Student: The target is a cysteine-rich CPCC domain-containing protein from Kosakonia, or possibly one domain of it: MKIEFTYKEVMDFIRLHTLFSKSVEERVEALVENGVIENNLPLEALKHSYNKYIHSNIIYSRLIKNSFWEAVVKEICDSDIIIIDHSDFEIRGVCCEACGYIVFESYDDALFEICPVCFWQNDGTKGGQFSGCNHCTLDDYKRTDEFEARIMNGKLRYVSHSGKGDEKR

The starting antibody Fv is: VH: QVQLVESGGGVVKPGGSLRVSCVVSGFTSSRKFMHWVRQAPGKGLEWVSSINSKGYRKNYAESVKGRFTISRDNAKNSLYLQMNSLRAEDTAVYYCARHEYKKGQYIFTGPWGQGTLVTVSS VL: QAVVTQPPSVSGAPGQRVIISCTGSGSNIGGFNYVHWYQQLPGTAPKLLIYGDNERPSGVPDRFSGSKSGTSASLAITGLQAEDEADYYCQSIGSGPRLVFGGGTKLTVL

Predicted complex (target, then binder):
């Protein structure tokens, strides 16, 4: 028996849980990287006044499958829940050129981004073209044992090819 | 139309600090891969720094690494360059610019603003 | 470090054809690494002239054309006009997410 939640309800819970779970070191990193505090004042990161800022910067990809988040809630709360919207068939985005998982929200978001599944840095290179960002060709990277290991669990988090639901003619 | 407006330039002494800003406006504004590019008087274009659409992946030219910090606030459609330990060779007009995806490729098209002049002199 | 080289100056008379070259070292220009061209009139910001080796944005006259072969790219300007007097820059991508600009070519219309 599964309790129904909306995607927003689950993600609000996850983001708040993430805020409470951050260590002092993680808070320092988040605030220093964004220039909110100086790197020589780490105890400043303990103050409640930064909670709203840190919370607002906890952002999870909307391209991650409901089943992943349902499993995260099970792990945190031991609760069996189902997300009633944001289905896999509604996920639209841009595929990683290497692994084909839909991991980017747009082509603008993809530029120079590292794929969260296979770690290919998307710089617009194709097939046999040498990639300066990755120091190899796309084709050679896809043949590595490292690539094969990295993509093994990708379908637990992301969909593939669903962003290509329209026929290509 | 998309517009880029740089501001915050001025005159500072060597060793000083200055922060320049770029505000993006228009219907298709924000969330692009963004760059700072500078041009010293009478010289060519020099890439300075870049930042990804979400603001966490930052890159710097070797000449400014450790002294300059790029950042962005997507809620305000704003791009920033904090410049510390300024040197005479940092004197330049600073432009913000962006990458676009067009016809299957990533291009550095702008739009270019008018820039903001930073002068480092004693 | 990777560089992209342009002649410092080129000149031509009105109505003539001029070519501005852009030469990379190794992987800067070649294969599918696109070359873009920018025009900078005196006192103004650079303006995109050619992208993707040979594509013209809307509003750029067809007397401007780009080409690429091997590690070299060219901007050709035909029917040269006085208002073409400007600095011209090529741009490619270096190692990682870095932009590489040529040193610029000053075009003088005689």
């Amino acid at each position: 028996m599964k309790i129904e939640f909306t995607y927003k309800e689950v993600m609000d819970f996850i983001r708040l849980h993430t805020l409470f779970s951050k260590s002092v070191e993680e808070r320092v990193e988040a605030l220093v990287e964004n220039g909110v505090i100086e790197n020589n004042l780490p105890l400043e990161a303990l103050k409640h006044s930064y909670n709203k800022y840190i919370h607002s910067n906890i952002i999870y990809s909307r391209l991650i499958k409901n089943s992943f988040w349902e499993a995260v809630v099970k792990e945190i709360c031991d609760s069996d829940i189902i997300i009633i919207d944001h289905s896999d068939f509604e996920i639209r985005g841009v595929c990683c050129e290497a692994c084909g998982y839909i991991v980017f929200e747009s082509y603008d978001d993809a530029l120079f981004e590292i794929c969260p599944v296979c770690f290919w840095q998307n710089d617009g290179t194709k097939g046999g073209q040498f990639s300066g960002c990755n120091h190899c060709t796309l084709d050679d990277y896809k043949r590595t044992d490292e690539f094969e290991a990295r993509i093994m669990n990708g379908k637990l988090r992301y969909v593939s090819h669903s962003g290509k639901g329209d026929e290509k003619r | 139309q998309v517009q880029l407006v740089e501001s915050g330039g001025g005159v500072v002494k060597p060793g000083g600090s200055l922060r320049v800003s770029c505000v993006v406006s228009g219907f298709t504004s924000s969330r692009k891969f963004m760059h700072w590019v500078r041009q010293a008087p009478g010289k060519g274009l020099e890439w300075v720094s870049s930042i990804n659409s979400k603001g966490y992946r930052k890159n710097y030219a070797e000449s400014v690494k450790g002294r300059f910090t790029i950042s962005r606030d997507n809620a305000k459609n704003s791009l920033y360059l904090q410049m510390n330990s300024l040197r005479a060779e940092d004197t330049a007009v600073y432009y913000c610019a962006r990458h676009e995806y067009k016809k299957g490729q990533y291009i550095f098209t702008g739009p270019w603003g008018q820039g903001t002049l930073v002068t480092v002199s004693s | 470090q990777a560089v992209v080289t342009q002649p410092p100056s080129v000149s031509g008379a009105p109505g003539q054809r001029v070519i501005i070259s852009c030469t990379g070292s190794g992987s800067n220009i070649g294969g599918f690494n696109y070359v873009h061209w920018y025009q900078q009139l005196p006192g103004t910001a650079p303006k995109l002239l050619i992208y993707g080796d040979n594509e013209r944005p809307s509003g750029v006259p067809d007397r401007f054309s780009g080409s690429k072969s091997g590690t070299s790219a060219s901007l050709a300007i035909t029917g040269l006009q006085a208002e073409d007097e400007a600095d011209y820059y090529c741009q490619s991508i270096g190692s990682g997410p870095r932009l590489v600009f040529g040193g610029g070519t000053k075009l003088t219309v005689l």

Where do they meet?

Tutor: Around target residues E105 to H135, mostly on loops. Acidic E105, D108, D109 and E113 accompany the largely nonpolar Y107, L111 and F112, and a second stretch begins at Q121. H: and L: mark the antibody's heavy and light chains, each numbered sequentially; unprefixed residues are the target's. Every structure, gain, loss and tie here is a computational estimate, not a measurement.

Student: The first variant combines H:E100D, H:Y101V, L:N33S and L:R98S. How does it fare?

Tutor: It ranks better and becomes the baseline. In CDR-L1, L:N33 only grazes Q129, whereas serine hydrogen-bonds to the G132 backbone. L:Y34 and L:G96 also gain contacts. In CDR-H3, valine loses most of tyrosine's packing against Y107, and H:Y106 loses its hold there too. Neither H:D100 nor L:S98 makes lasting contact. The light chain's gains may outweigh the losses, but no single mutation can take credit.

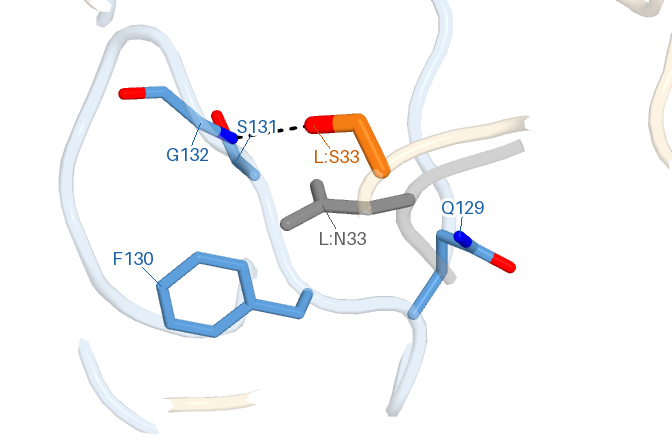
L:N33S near Q129 to G132, with the old side chain gray, the new one orange and target residues blue. Dashes in these pictures mark polar contacts in a single prediction; the description keeps to bonds found in a majority of the models.

Student: What about H:H99I in CDR-H3?

Tutor: That ranks far worse. Histidine rests against L111 and F112, and with isoleucine no reliable binding pose is predicted. Those neighbors are hydrophobic, so histidine's flat shape or polar nitrogens probably supply something isoleucine cannot.

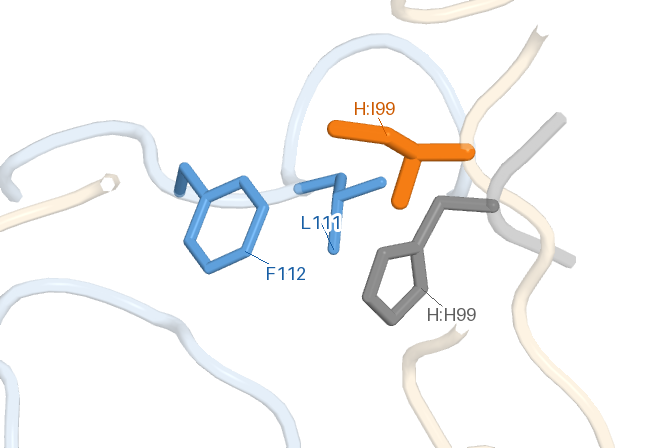
H:H99I beside L111 and F112.

Student: And H:I107L, further along that loop?

Tutor: Worse than the baseline. Isoleucine contacts L111 and D123, while leucine keeps neither, and L:F32 loses its backbone hydrogen bond to Q129. Moving the side chain's branch point may alter how the loop sits.

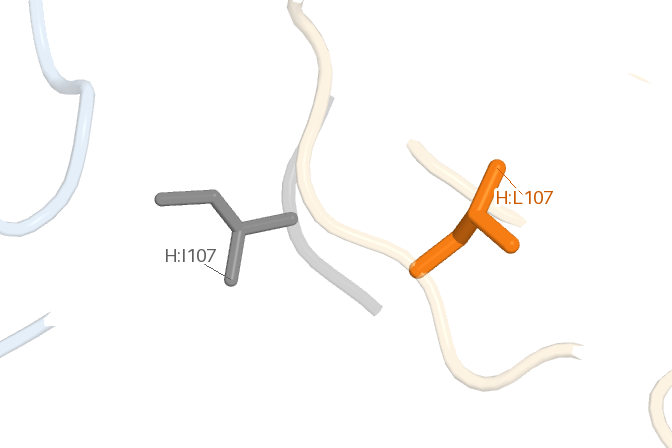
H:I107L, with no target residue close enough to draw.

Student: What does H:G104I, also in CDR-H3, do?

Tutor: The variant ranks far worse. Glycine lies just within reach of Y107 and G124, and isoleucine leaves the complex without a convincing pose. A branched side chain may crowd the spot or prevent a backbone turn that glycine allows.

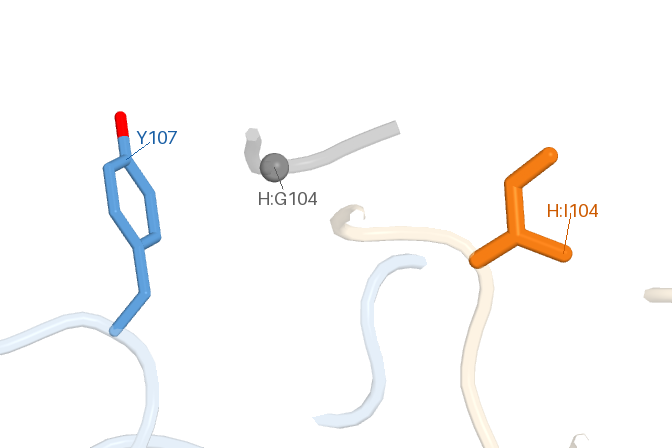
H:G104I and Y107, with the variant overlaid on the baseline pose.

Student: How about H:I107M with L:S95D in CDR-L3?

Tutor: The pair ranks better, giving a new baseline. Methionine gives up the L111 and D123 contacts, and aspartate trades serine's hydrogen bond to H135 for a faint touch on G132 and H135. Elsewhere, H:Y106 regains its packing and backbone hydrogen bond with Y107, and L:S33 bonds to T125, though some contacts with D108 and E113 go. The benefit looks indirect and cannot be assigned to either mutation. Since leucine loses the same contacts as methionine, that loss alone doesn't decide the outcome.

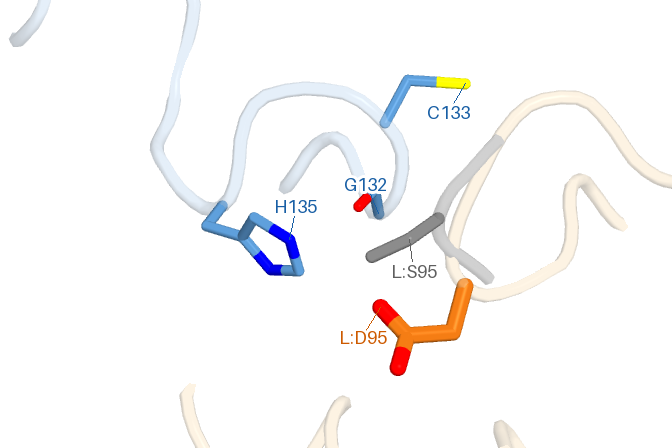
L:S95D near G132, C133 and H135.

Student: What happens with H:S50P in CDR-H2 and L:Y34L in CDR-L1?

Tutor: Together they rank far worse, with no dependable pose. H:S50 only brushes F112, but L:Y34 lies along D123, G124 and T125 and hydrogen-bonds to the D123 backbone. Leucine lacks the ring and hydroxyl for that, while proline could distort the heavy-chain backbone. Either may be responsible.

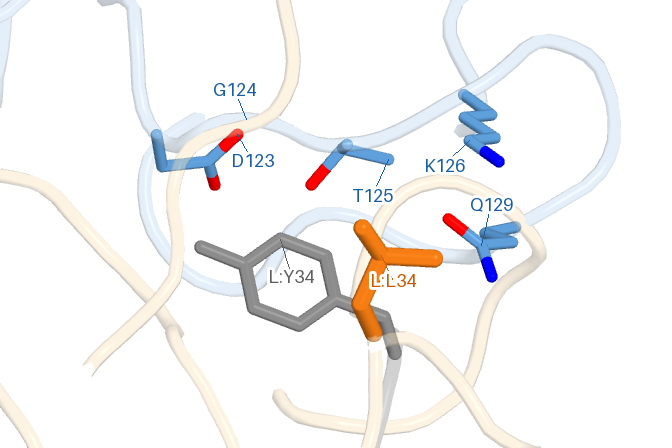
L:Y34L and D123 to K126 plus Q129, with the variant overlaid on the baseline pose.

Student: And H:F33S in CDR-H1?

Tutor: This one ranks better and is carried forward. Phenylalanine's packing on L111 gives way to a serine hydrogen bond with D109. H:Y56 now leans on E113, H:N59 meets F112, and L:F32 pairs its backbone with that of F130. A small hydroxyl suits a carboxylate, and removing the ring plausibly lets other loops settle closer.

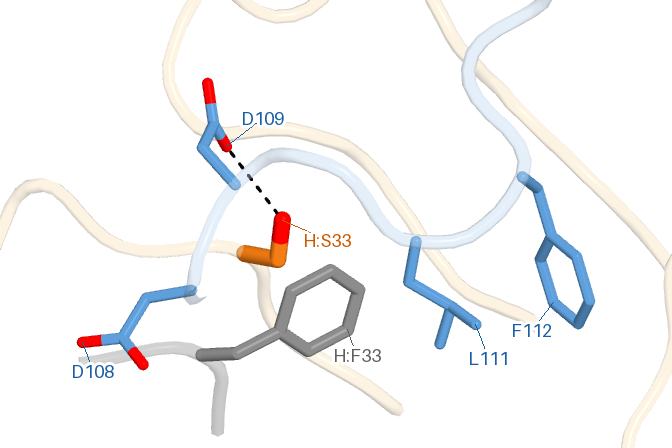
H:F33S beside D108, D109, L111 and F112.

Student: Next, H:V101K with L:G96D in CDR-L3?

Tutor: They rank far worse. Valine contacts both Y107 and D108; lysine keeps only Y107 and forms no salt bridge, despite the nearby acid. L:G96 makes a backbone-to-backbone hydrogen bond with G132, which aspartate loses, and the bond between L:F32 and F130 goes too. Glycine may permit a particularly close approach, though the two mutations' effects aren't separated.

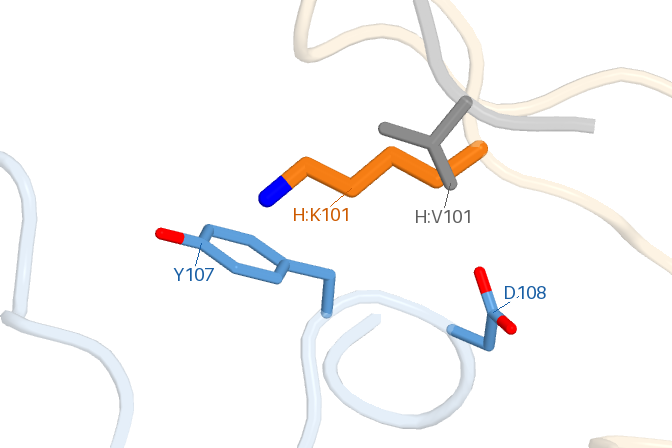
H:V101K beside Y107 and D108.

Student: What of L:P97R, next door in CDR-L3?

Tutor: Far worse in the ranking. Proline sits against F112, and arginine yields no trustworthy pose. A compact ring that both stiffens the loop and covers an aromatic surface seems hard to replace with a long, charged chain.

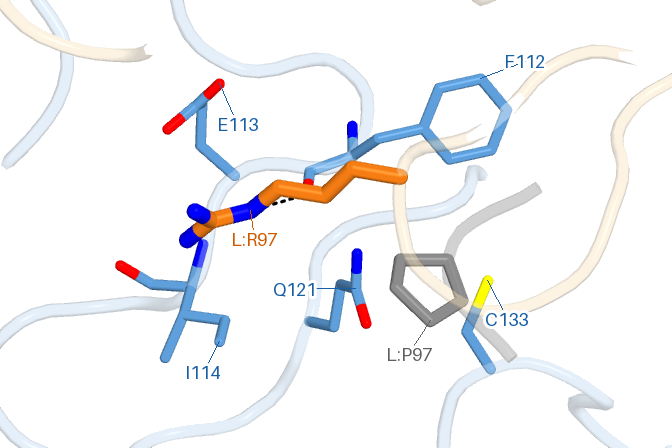
L:P97R near F112, E113, I114, Q121 and C133.

Student: Suppose H:S33F, H:Y106P, L:S33N and L:P97N come together?

Tutor: That combination ranks far worse, and its placement on the target is uncertain. In the baseline, H:Y106 spans Y107, L111, D123 and G124, hydrogen-bonding to N122 and the Y107 backbone. Proline cannot match that reach. The other mutations disturb H:S33's bond to D109, L:S33's bonds to T125 and F130, and L:P97's packing on F112, so the blame can't be divided.

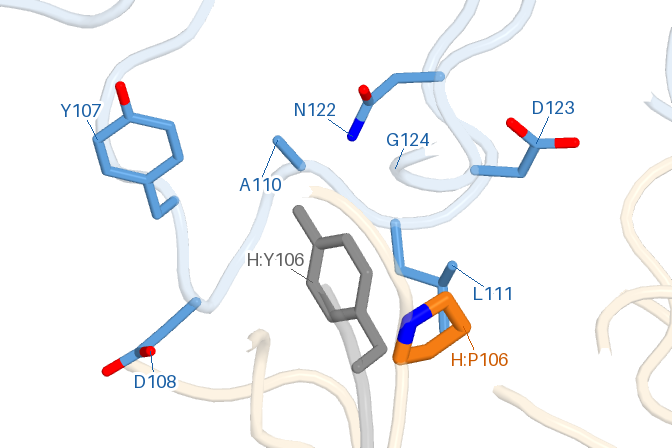
H:Y106P among Y107, L111, N122, D123 and their neighbors, with the variant overlaid on the baseline pose.

Student: And H:S33G, H:N52L, L:G31D and L:Y34M?

Tutor: These rank far worse, with no credible pose. The side chains of H:S33, H:N52 and L:Y34 hydrogen-bond to D109, E113 and the D123 backbone respectively, and none of their replacements carries a donor group. Aspartate also adds bulk and charge where L:G31 skims F130. Any of these could contribute.

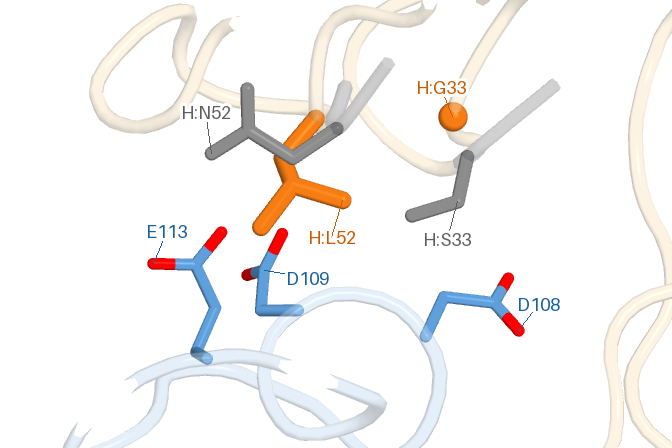
H:N52L and H:S33G near D108, D109 and E113.

Student: How does L:S98W in CDR-L3 compare?

Tutor: It ranks far worse. Serine has only a glancing contact with F112, yet tryptophan leaves no well-defined complex. The starting design accommodates arginine here, so the trouble may be the rigid, broad ring rather than size alone.

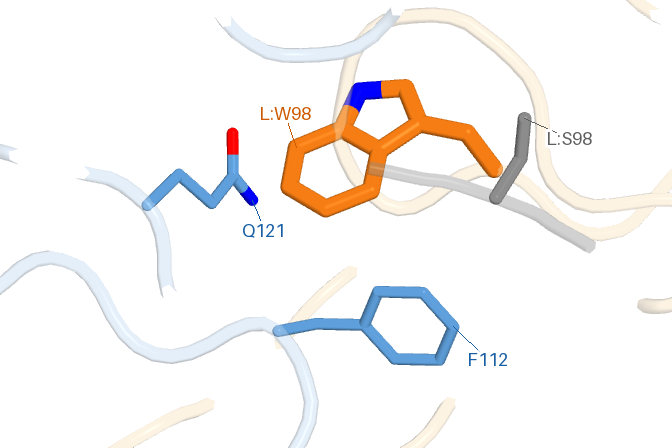
L:S98W near F112 and Q121.

Student: What about H:Y106E, L:G31M, L:G94Y and L:P97W?

Tutor: The set ranks far worse, and no pose is predicted with confidence. Glutamate removes H:Y106's broad aromatic surface and puts a negative charge near D108 and D123. The rest add bulk where L:G31 approaches F130, L:G94 approaches G132 and C133, and L:P97 meets F112. Repulsion and crowding are both plausible.

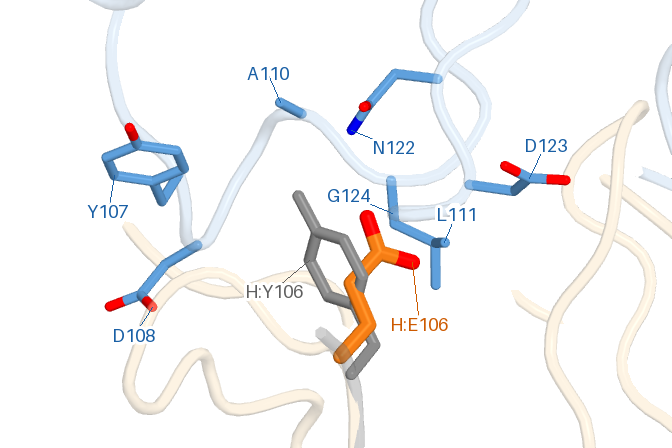
H:Y106E among Y107, D108, L111, D123 and their neighbors, with the variant overlaid on the baseline pose.

Student: And restoring two starting residues, with H:S33F and H:M107I?

Tutor: The variant ranks far worse. Phenylalanine recovers L111 but forfeits the D109 hydrogen bond, and neither residue at H:107 holds a steady contact. L:F32 loses its bond to F130, while L:Y34 loses its D123 backbone bond and G124 packing. This agrees with serine's earlier advantage, though isoleucine may contribute.

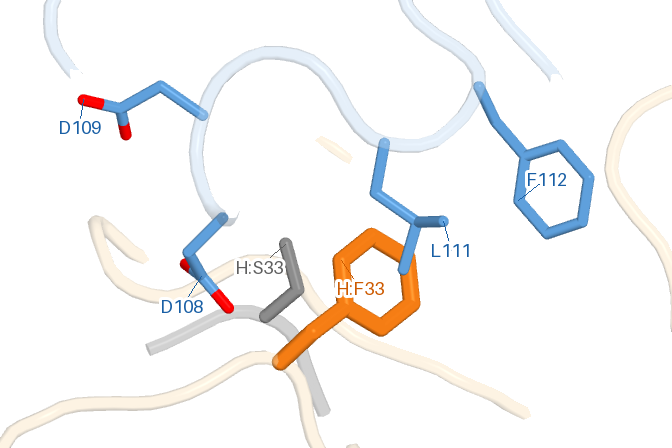
H:S33F beside D108, D109, L111 and F112.

Student: What comes of H:S53G in CDR-H2 with L:F32Y in CDR-L1?

Tutor: It ranks about the same, so the baseline stays. Serine's hydrogen bonds to D109 give way to a backbone bond between glycine and D108, and H:N52 settles against D109. Tyrosine loses the F130 backbone bond, and the H:K32–D108 salt bridge and L:G96–G132 bond also disappear. The contacts don't fully explain the tie.

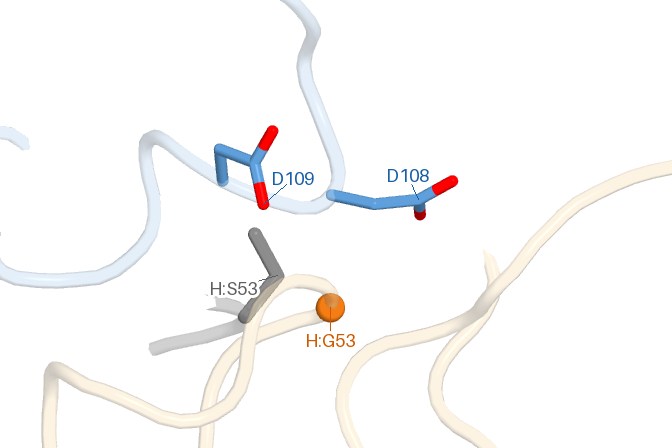
H:S53G beside D108 and D109.

Student: Which design is best overall?

Tutor: The one carrying H:F33S, H:E100D, H:Y101V, H:I107M, L:N33S, L:S95D and L:R98S. It ranks far better than the start, with a moderately confident predicted interface: VH: QVQLVESGGGVVKPGGSLRVSCVVSGFTSSRKSMHWVRQAPGKGLEWVSSINSKGYRKNYAESVKGRFTISRDNAKNSLYLQMNSLRAEDTAVYYCARHDVKKGQYMFTGPWGQGTLVTVSS VL: QAVVTQPPSVSGAPGQRVIISCTGSGSNIGGFSYVHWYQQLPGTAPKLLIYGDNERPSGVPDRFSGSKSGTSASLAITGLQAEDEADYYCQSIGDGPSLVFGGGTKLTVL

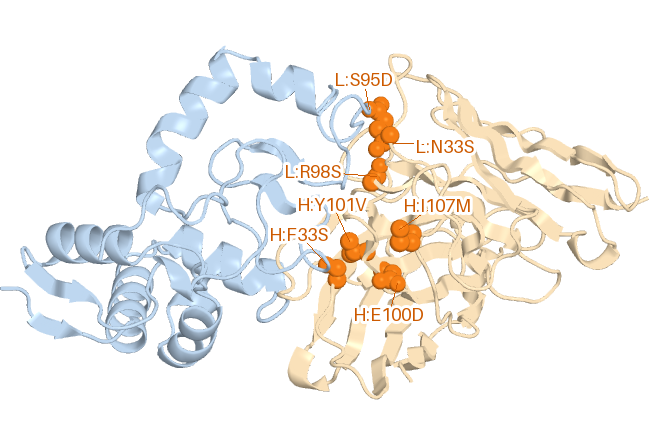
The final complex, with the target pale blue, the binder pale orange and side chains that differ from the start as orange spheres.

Student: So what does this target want?

Tutor: The predictions favor hydrogen-bond donors facing its acids: a small serine at H:33 for D109, and H:N52 and H:Y56 for E113. Basic H:K32, H:K54 and H:R57 pair with D108, E105 and E113. For Y107, L111 and F112, they favor particular shapes: histidine at H:99, proline at L:97 and, judging from combined mutations, tyrosine at H:106. Across D123 to G132, the light chain offers backbone hydrogen bonds, a serine at L:33 and a tyrosine at L:34.

Avoid bulky replacements at H:G104 and L:S98, a ring at H:33, and stripping donors from the polar contacts. Be cautious about enlarging the light-chain glycines, and don't assume that a hydrophobic or positive side chain helps simply because a matching target residue is nearby.